# Refining a nanobody against a plant ubiquitin-like domain

The target is the ubiquitin-like domain of the ubiquitin-like domain-containing CTD phosphatase from Arabidopsis thaliana.

Target sequence: LTLTVKWNGKEYTVRICADDSVAELKRRICLLTTVLPKRQKLLYPKIGNKLSDDSLLLSSISFKPSLKMTMIGTVEDD

Starting nanobody (VHH), numbered sequentially rather than by an antibody scheme: QVQLQESGGGLVQAGGSLRLSCAASGTTISGKATGWYRQAPGKERELVAGITINGRTLYADSVKGRFTISRDNAKNTVYLQMNSLKPEDTAVYYCAVFSVTGYHYYHSYDYWGQGTQVTVSS

Predicted complex (target, then binder):
């Protein structure tokens, strides 16, 4: 599963398993951006608030190659 | 070709300590995100500890205060110091490195080790 995540004026192509949860997706994004999972809001077209449910498996979400996810969040200050 | 070699696993009694090492070859770990994952039989793989692209550390709640991730860029090696081990820490531990390349369109690549078994007896 390959997702495009927009954050801070940049686009990240993220590889992740469909068996992974939303929580794991947020951890992967955290590793790449330093935005803590608890500070992330993930937006994706036409799925409502499904990405706010950390326990949801990514296989249950209909991702499209032409659509992009947006992450809203800030790196925590020291 | 990129290879990650884990070492330091084994059998230990509850309350004990182990230090895992992950030596990287074929790539440098400096400037990349790294992490330790674990997977127990019948359970999902979970991130235990990580170092973000900007060098900050993060930990699963279940290991905070007991585990410490670190890296030595000169030796191209990532470490996981595991203290106060519990039977529920029993799992195969995998090292991972996440590389980001590109200009405005960032591509991430993930590299994984083959895993090292940690068994904590009660």
């Amino acid at each position: 599963l390959t997702l495009t995540v927009k954050w801070n004026g940049k686009e990240y192509t993220v590889r992740i398993c469909a068996d992974d949860s939303v929580a794991e997706l947020k951890r992967r994004i955290c590793l790449l951006t330093t935005v803590l999972p608890k500070r992330q809001k993930l937006l994706y077209p036409k799925i409502g608030n499904k990405l706010s449910d950390d326990s949801l498996l990514l296989s249950s979400i209909s991702f499209k190659p032409s659509l992009k996810m947006t992450m809203i969040g800030t790196v925590e200050d020291d | 070709q990129v290879q990650l070699q884990e070492s330091g696993g084994g059998l230990v009694q509850a309350g004990g300590s182990l230090r895992l090492s992950c030596a990287a070859s074929g790539t440098t770990i400096s400037g990349k995100a790294t992490g330790w994952y674990r997977q127990a039989p019948g359970k999902e793989r979970e991130l235990v500890a990580g170092i973000t692209i900007n060098g900050r550390t993060l930990y699963a709640d279940s290991v905070k205060g007991r585990f410490t991730i670190s890296r030595d860029n000169a030796k191209n090696t990532v470490y996981l110091q595991m203290n106060s081990l519990k039977p529920e820490d029993t799992a195969v531990y995998y090292c991972a490195v996440f590389s980001v390349t590109g200009y405005h369109y960032y591509h991430s690549y993930d590299y994984w080790g083959q895993g090292t078994q940690v068994t904590v007896s009660s």

Nothing here has been measured in a laboratory: all structures and effects on binding are a model's predictions.

## 1. What does Y106E do in CDR3?

Predicted binding is essentially unchanged. The binder's Tyr106 rests against target Lys10 and Tyr12 and pairs its backbone with Glu11 and Thr13, all on one strand. Glutamate only grazes target Thr13, and the binder's Ser108 loses contacts too. These losses do not explain the neutral result. The starting design remains the baseline.

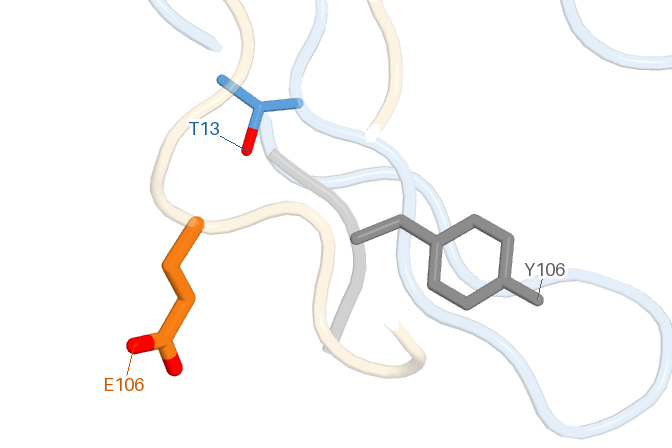
Y106E near target Thr13, with the old binder laid onto the new pose, the old side chain gray, the new one orange and the target blue. The close-ups each come from a single predicted structure, whose polar contacts are dashed; the discussion ignores those that don't recur across predictions.

## 2. How does T57P + H104S fare?

The pair leaves predicted affinity about where it was and is not kept. Binder position 57, in CDR2, has no consistent contact as threonine or proline. In CDR3, His104 brushes target Lys10 and Glu11, and serine brushes only Glu11. The binder's Tyr106 gains a hydrogen bond to target Lys10, without evident benefit.

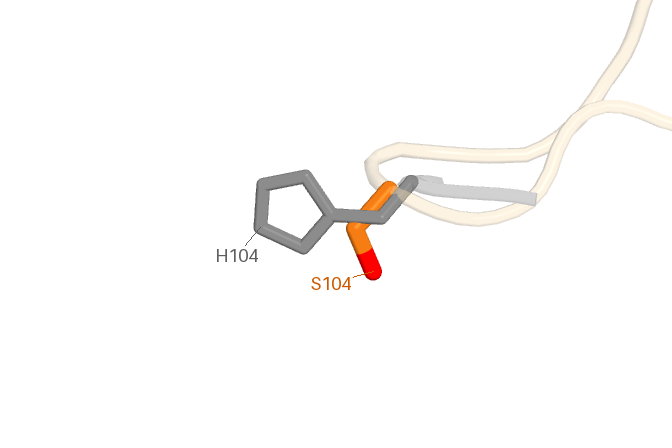
H104S, with no target residue close enough to be drawn.

## 3. What follows from I53V in CDR2?

Predicted binding is about the same, so Ile53 stays. This binder residue makes a backbone hydrogen bond with Leu31 of the target helix and leans on neighboring Leu32 and Thr33. Valine preserves all of this. Both side chains are nonpolar and branch at the beta carbon, and isoleucine's extra carbon appears dispensable.

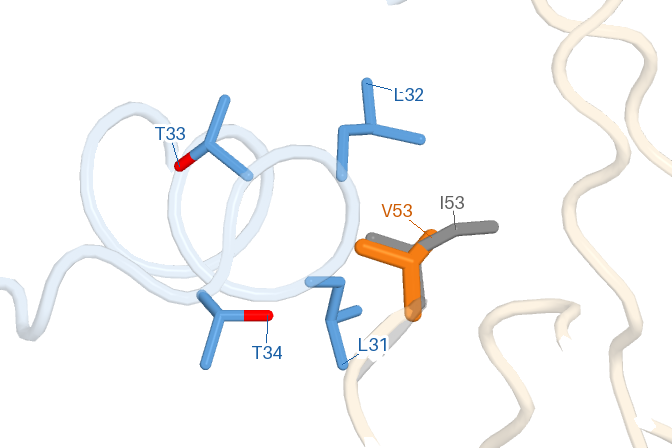
I53V beside target Leu31, Leu32, Thr33 and Thr34.

## 4. What happens with A33M in CDR1?

Predicted affinity falls, and the replacement is dropped. The binder's Ala33 sets its methyl group against target Leu31. With methionine, the model cannot place the nanobody reliably, so there are no new contacts to read. A nonpolar group should suit a leucine neighbor, which suggests that the difficulty is size.

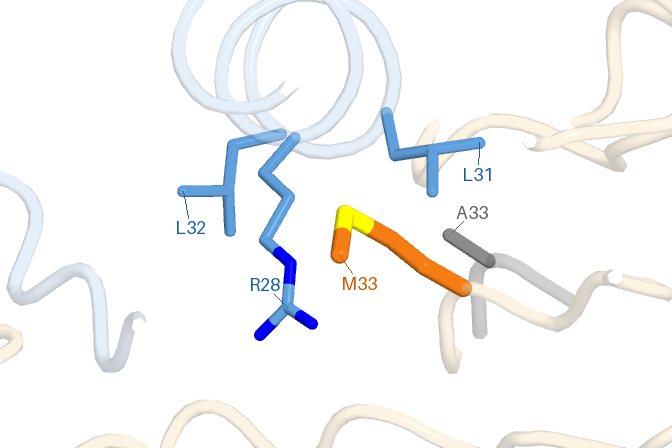
A33M with target Arg28, Leu31 and Leu32.

## 5. How does A33V compare with the baseline?

Predicted binding is sharply reduced, and alanine is retained. The contact between binder Ala33 and target Leu31 again gives way to an uncertain complex. Valine is smaller than methionine, but it branches right beside the backbone. Both results fit a tight space that tolerates added bulk poorly, especially close to the main chain.

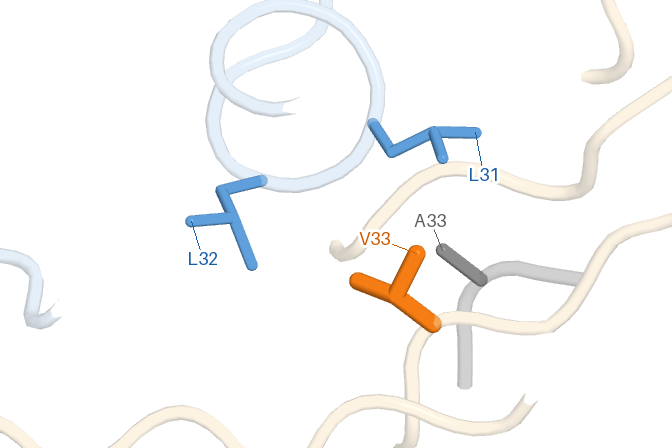
A33V next to target Leu31 and Leu32.

## 6. What is the effect of T52R + F98Q?

The combination is computed to be strongly unfavorable and is discarded. In the baseline, Thr52 of CDR2 nestles against target Cys30, Leu31 and Thr34 and hydrogen-bonds to Thr34, while Phe98 of CDR3 lies against target Arg28 and Leu31. The variant has no dependable docking geometry. A long, charged arginine may crowd the helix, and glutamine may uncover nonpolar surface, but their effects cannot be separated.

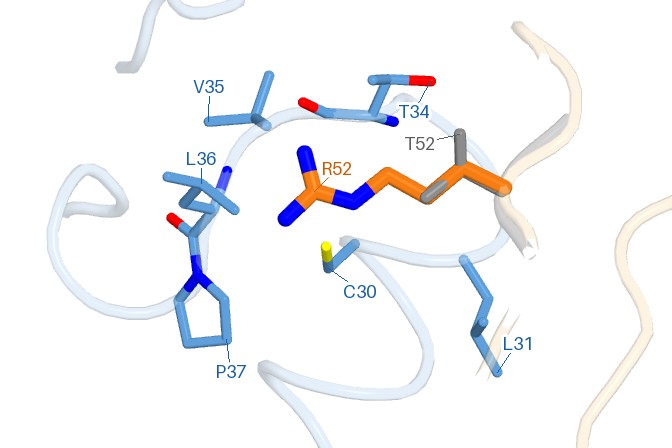
T52R, with the variant laid onto the earlier design's pose, among target Cys30, Leu31, Thr34, Val35, Leu36 and Pro37.

## 7. What comes of H104D?

Predicted affinity hardly moves, and the baseline stands. The binder's His104 only skims target Lys10 and Glu11. Aspartate could in principle pair with the lysine, but it forms no lasting contact. Elsewhere, binder Arg45 comes near the like-charged target Arg28, with no apparent net cost.

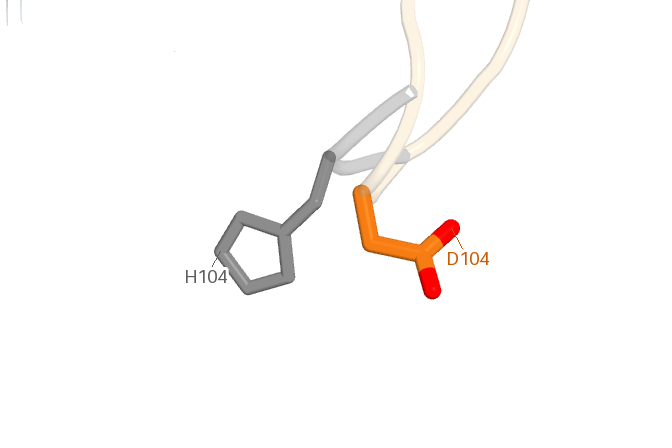
H104D, with no target residue near enough to appear.

## 8. How does the design respond to I53N?

Predicted binding is reduced, so isoleucine remains. Where binder Ile53 sits against target Leu32 and Thr33, asparagine leaves the model unsure how the proteins meet. Since valine is tolerated, a plausible reading is that this spot favors a branched hydrocarbon over a polar amide, which needs hydrogen-bond partners when buried.

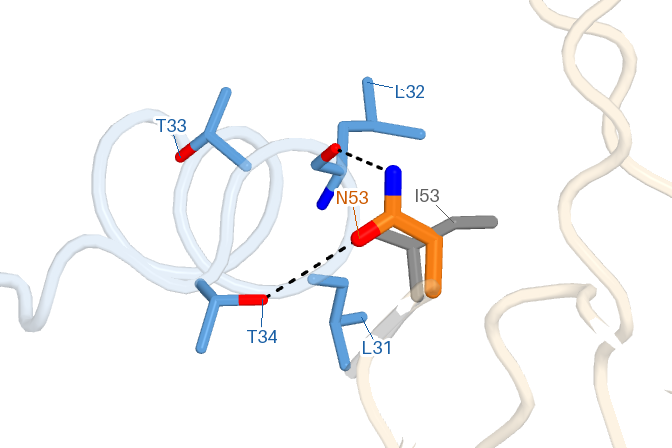
I53N alongside target Leu31, Leu32, Thr33 and Thr34.

## 9. What does H107S do in CDR3?

It leaves predicted binding effectively unchanged and is not adopted. Histidine and serine at binder position 107 both make only glancing contact with target Thr13, so removing the ring probably sacrifices little. The hydrogen bond from binder Tyr106 to target Lys10 appears again, still without a clear gain.

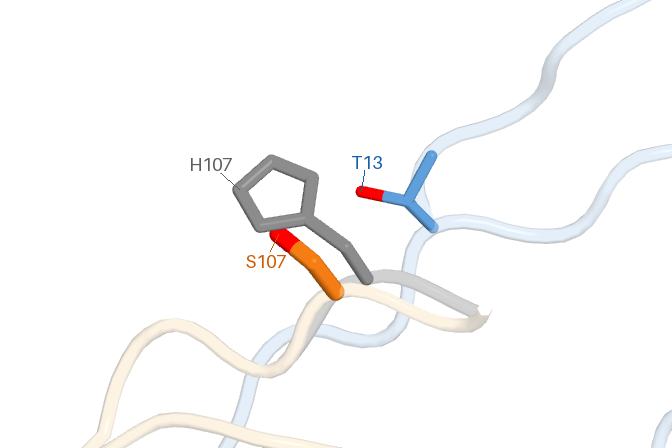
H107S near target Thr13.

## 10. What happens with H104V + H107E?

Predicted affinity rises, and the pair enters the baseline. Both binder histidines had only marginal contacts. Now Val104 makes a backbone-to-backbone hydrogen bond with target Glu11, and Glu107 forms a salt bridge with target Arg15. The binder's Ser108 also gains a backbone hydrogen bond to that arginine.

CDR3 thus seems to engage a longer stretch of the target strand, with an acidic group meeting a basic one at its end. Because the replacements arrive together, neither can take the credit alone.

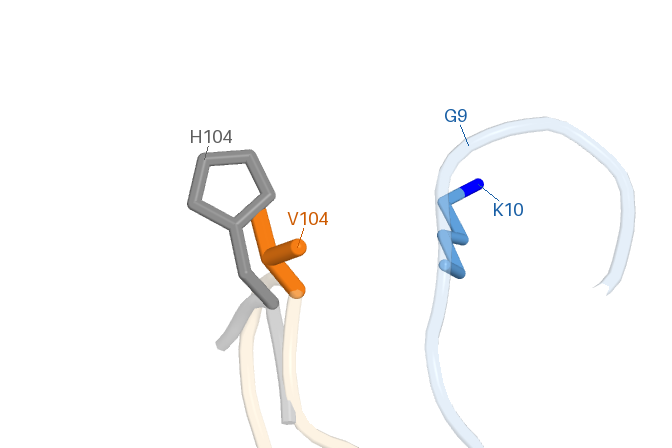
H104V with target Gly9 and Lys10.

## 11. How does I53L fare?

This replacement is computed to be unfavorable and is not carried forward. Leucine at binder position 53 keeps the backbone bond with target Leu31 and the contact with Leu32, but no longer reaches Thr33. Binder Asn54 loses its backbone hydrogen bond to target Thr34, and binder Glu107 and Ser108 lose their links to target Arg15, although binder Arg56 gains a hydrogen bond to the backbone of target Glu76.

Leucine matches isoleucine in size but, like asparagine, branches farther out. With valine tolerated, the series points to a preference for beta branching.

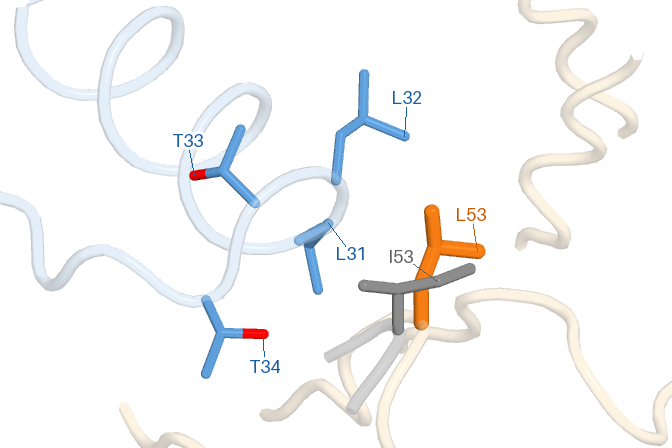
I53L against target Leu31, Leu32, Thr33 and Thr34.

## 12. What is the effect of S108V in CDR3?

Predicted binding is improved, and Val108 joins the baseline. The binder's Ser108 hydrogen-bonds to the backbone of target Thr13, makes a backbone bond to Arg15 and touches Leu32. Valine fits against target Tyr12, Thr13, Val14 and Leu32 and pairs its own backbone with that of Thr13. It probably fills a nonpolar patch between strand and helix that serine covers poorly.

In the binder's framework, Leu47 gains a backbone hydrogen bond to target Glu24 and contact with Leu31. The gain comes even though binder Tyr37 lets go of target Glu24 and the salt bridge from binder Glu107 disappears.

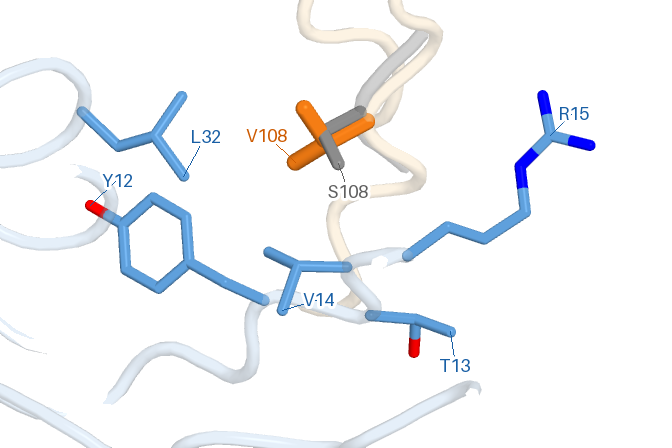
S108V among target Tyr12, Thr13, Val14, Arg15 and Leu32.

## 13. What follows from Y106F?

Predicted affinity holds roughly steady, and the baseline keeps tyrosine. Phenylalanine at binder position 106 lies against the same target residues, Lys10 and Tyr12, and retains the backbone bonds with Glu11 and Thr13. The tyrosine hydroxyl therefore seems to contribute little.

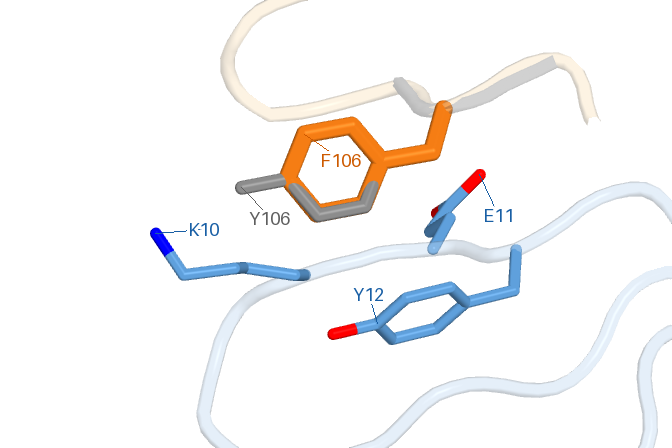
Y106F beside target Lys10, Glu11 and Tyr12.

## 14. How does the design respond to T52L?

Predicted affinity falls, so the binder keeps Thr52. Leucine still touches target Cys30, Leu31 and Thr34, but has no hydroxyl to hydrogen-bond with Thr34. Its CDR2 neighbors loosen as well: Ile53 leaves target Thr33, Asn54 loses a hydrogen bond to target Thr34, and Arg56 stops resting on that residue. Threonine's compact shape and polar group may together seat this loop at the end of the helix.

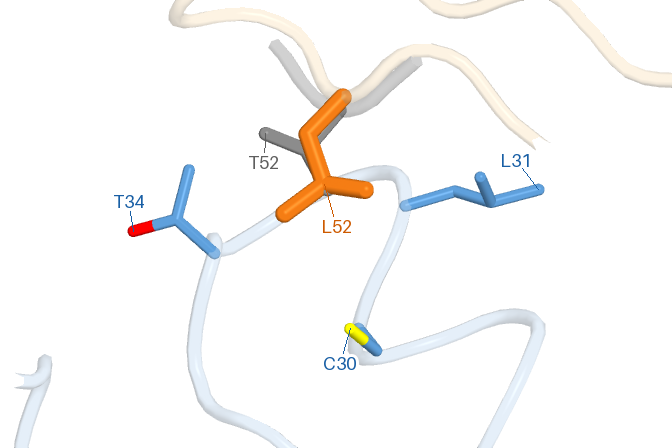
T52L with target Cys30, Leu31 and Thr34.

## 15. What comes of T52W + D110E?

Predicted binding is greatly reduced, and neither replacement is kept. The binder's Thr52 is closely surrounded by the target, whereas its Asp110, in CDR3, only grazes target Arg15. The model finds no trustworthy arrangement for the variant. The bulky tryptophan is the likelier cause, given the other variants with larger residues at 52, but D110E is never tested alone.

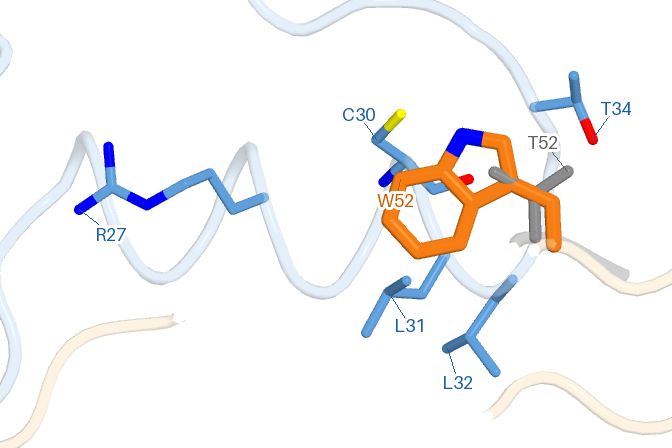
T52W, with the variant laid onto the earlier design's pose, near target Arg27, Cys30, Leu31, Leu32 and Thr34.

## 16. How does E107Y compare with the baseline?

Predicted binding is nearly unchanged, and glutamate stays. Either side chain at binder position 107 rests on target Thr13. The salt bridge to target Arg15 is already absent from this baseline, so the trial suggests a tolerant position without showing what that bridge is worth.

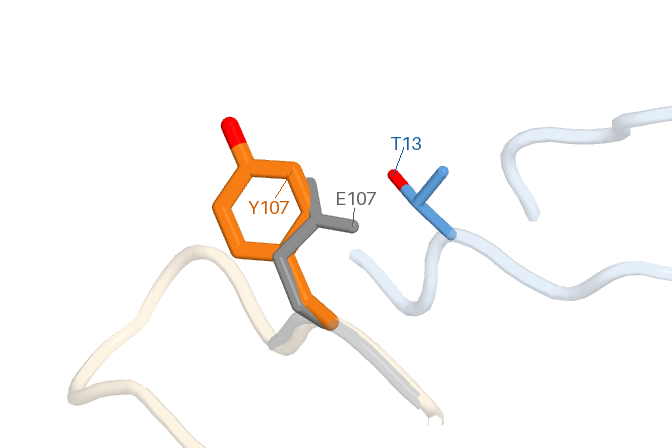
E107Y next to target Thr13.

## 17. What does N54H + R56K do in CDR2?

The pair makes little difference to predicted affinity and is set aside. Like asparagine, the binder's His54 touches and hydrogen-bonds to target Thr34. Like arginine, its Lys56 contacts target Thr34 and forms a salt bridge with Asp78. Each seems to preserve the relevant chemistry. Meanwhile, binder Glu107 regains its bridge to target Arg15, and binder Ile53 loses contact with target Thr33.

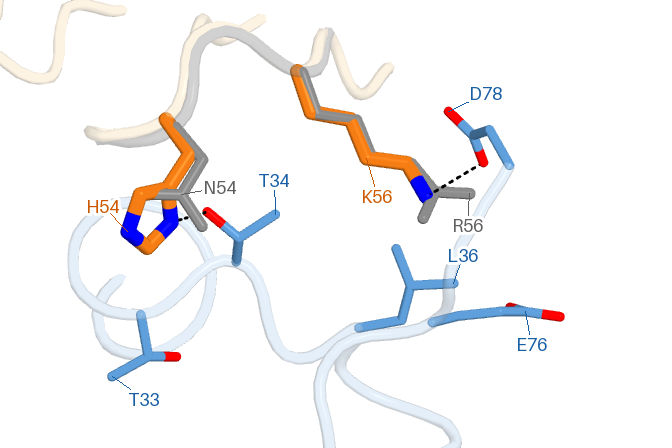
N54H + R56K with target Thr33, Thr34, Leu36, Glu76 and Asp78.

## 18. What happens with Y106L?

The replacement is computed to be favorable and becomes part of the baseline. Leucine at binder position 106 keeps tyrosine's contacts with target Lys10 and Tyr12 and its backbone bonds with Glu11 and Thr13. Next door, binder Glu107 recovers its salt bridge with target Arg15.

A smaller nonpolar side chain may let CDR3 settle better along the strand, which would fit the neutral results for phenylalanine and, on an earlier baseline, glutamate. The contacts do not fully explain the gain, since the same bridge returns in trial 17 without benefit.

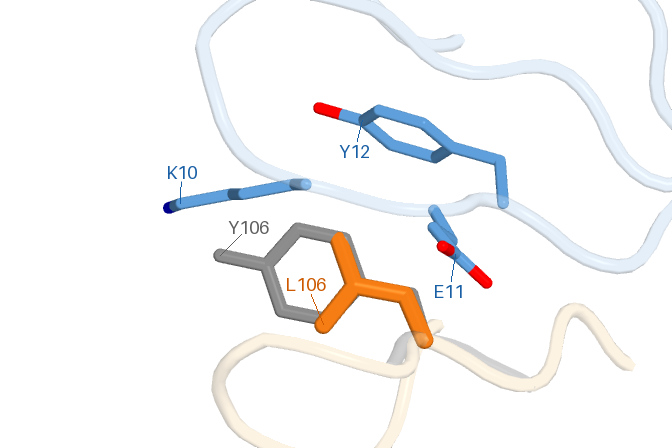
Y106L beside target Lys10, Glu11 and Tyr12.

## The resulting design

The best design overall carries H104V + Y106L + H107E + S108V, all in CDR3. Its predicted binding is greatly improved over the start, though the model is only moderately confident of the interface.

Final sequence: QVQLQESGGGLVQAGGSLRLSCAASGTTISGKATGWYRQAPGKERELVAGITINGRTLYADSVKGRFTISRDNAKNTVYLQMNSLKPEDTAVYYCAVFSVTGYVYLEVYDYWGQGTQVTVSS

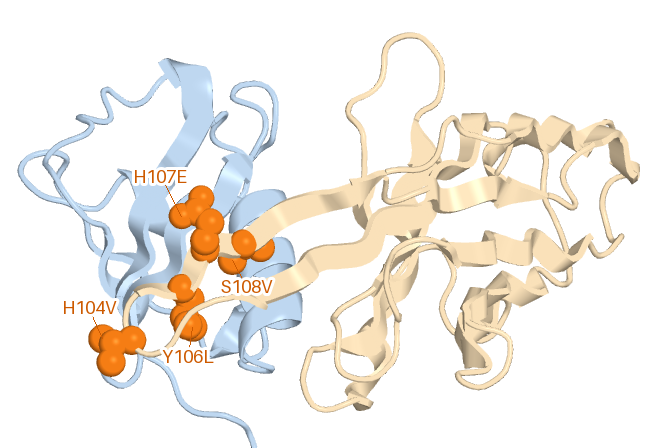
The whole final complex, with the target pale blue, the binder pale orange and the side chains that differ from the start shown as orange spheres.

## What this target wants from a binder

The predictions favor a binder that holds both the target's strand from Lys10 to Arg15 and its helix around Leu31. Along the strand, binder positions 104, 106 and 108 supply backbone hydrogen bonds. The clearest side-chain preferences are valine at 108, reaching target Val14 and Leu32, and leucine at 106, against target Lys10 and Tyr12. The binder's Val104 and Glu107 are favored as a pair, although the salt bridge to target Arg15 comes and goes and tyrosine serves about as well at 107.

Around the helix, the predictions favor what the binder starts with: a tiny Ala33, a small hydrogen-bonding Thr52, and a nonpolar, beta-branched isoleucine or valine at 53. Binder positions 54 and 56 accept a joint replacement that keeps a hydrogen-bonding group and a positive charge. The binder's Leu47 and Phe98 also cover target Leu31, though neither is varied alone.

The choices to avoid, by these predictions, are added bulk at binder positions 33 and 52, and leucine or a polar amide at 53.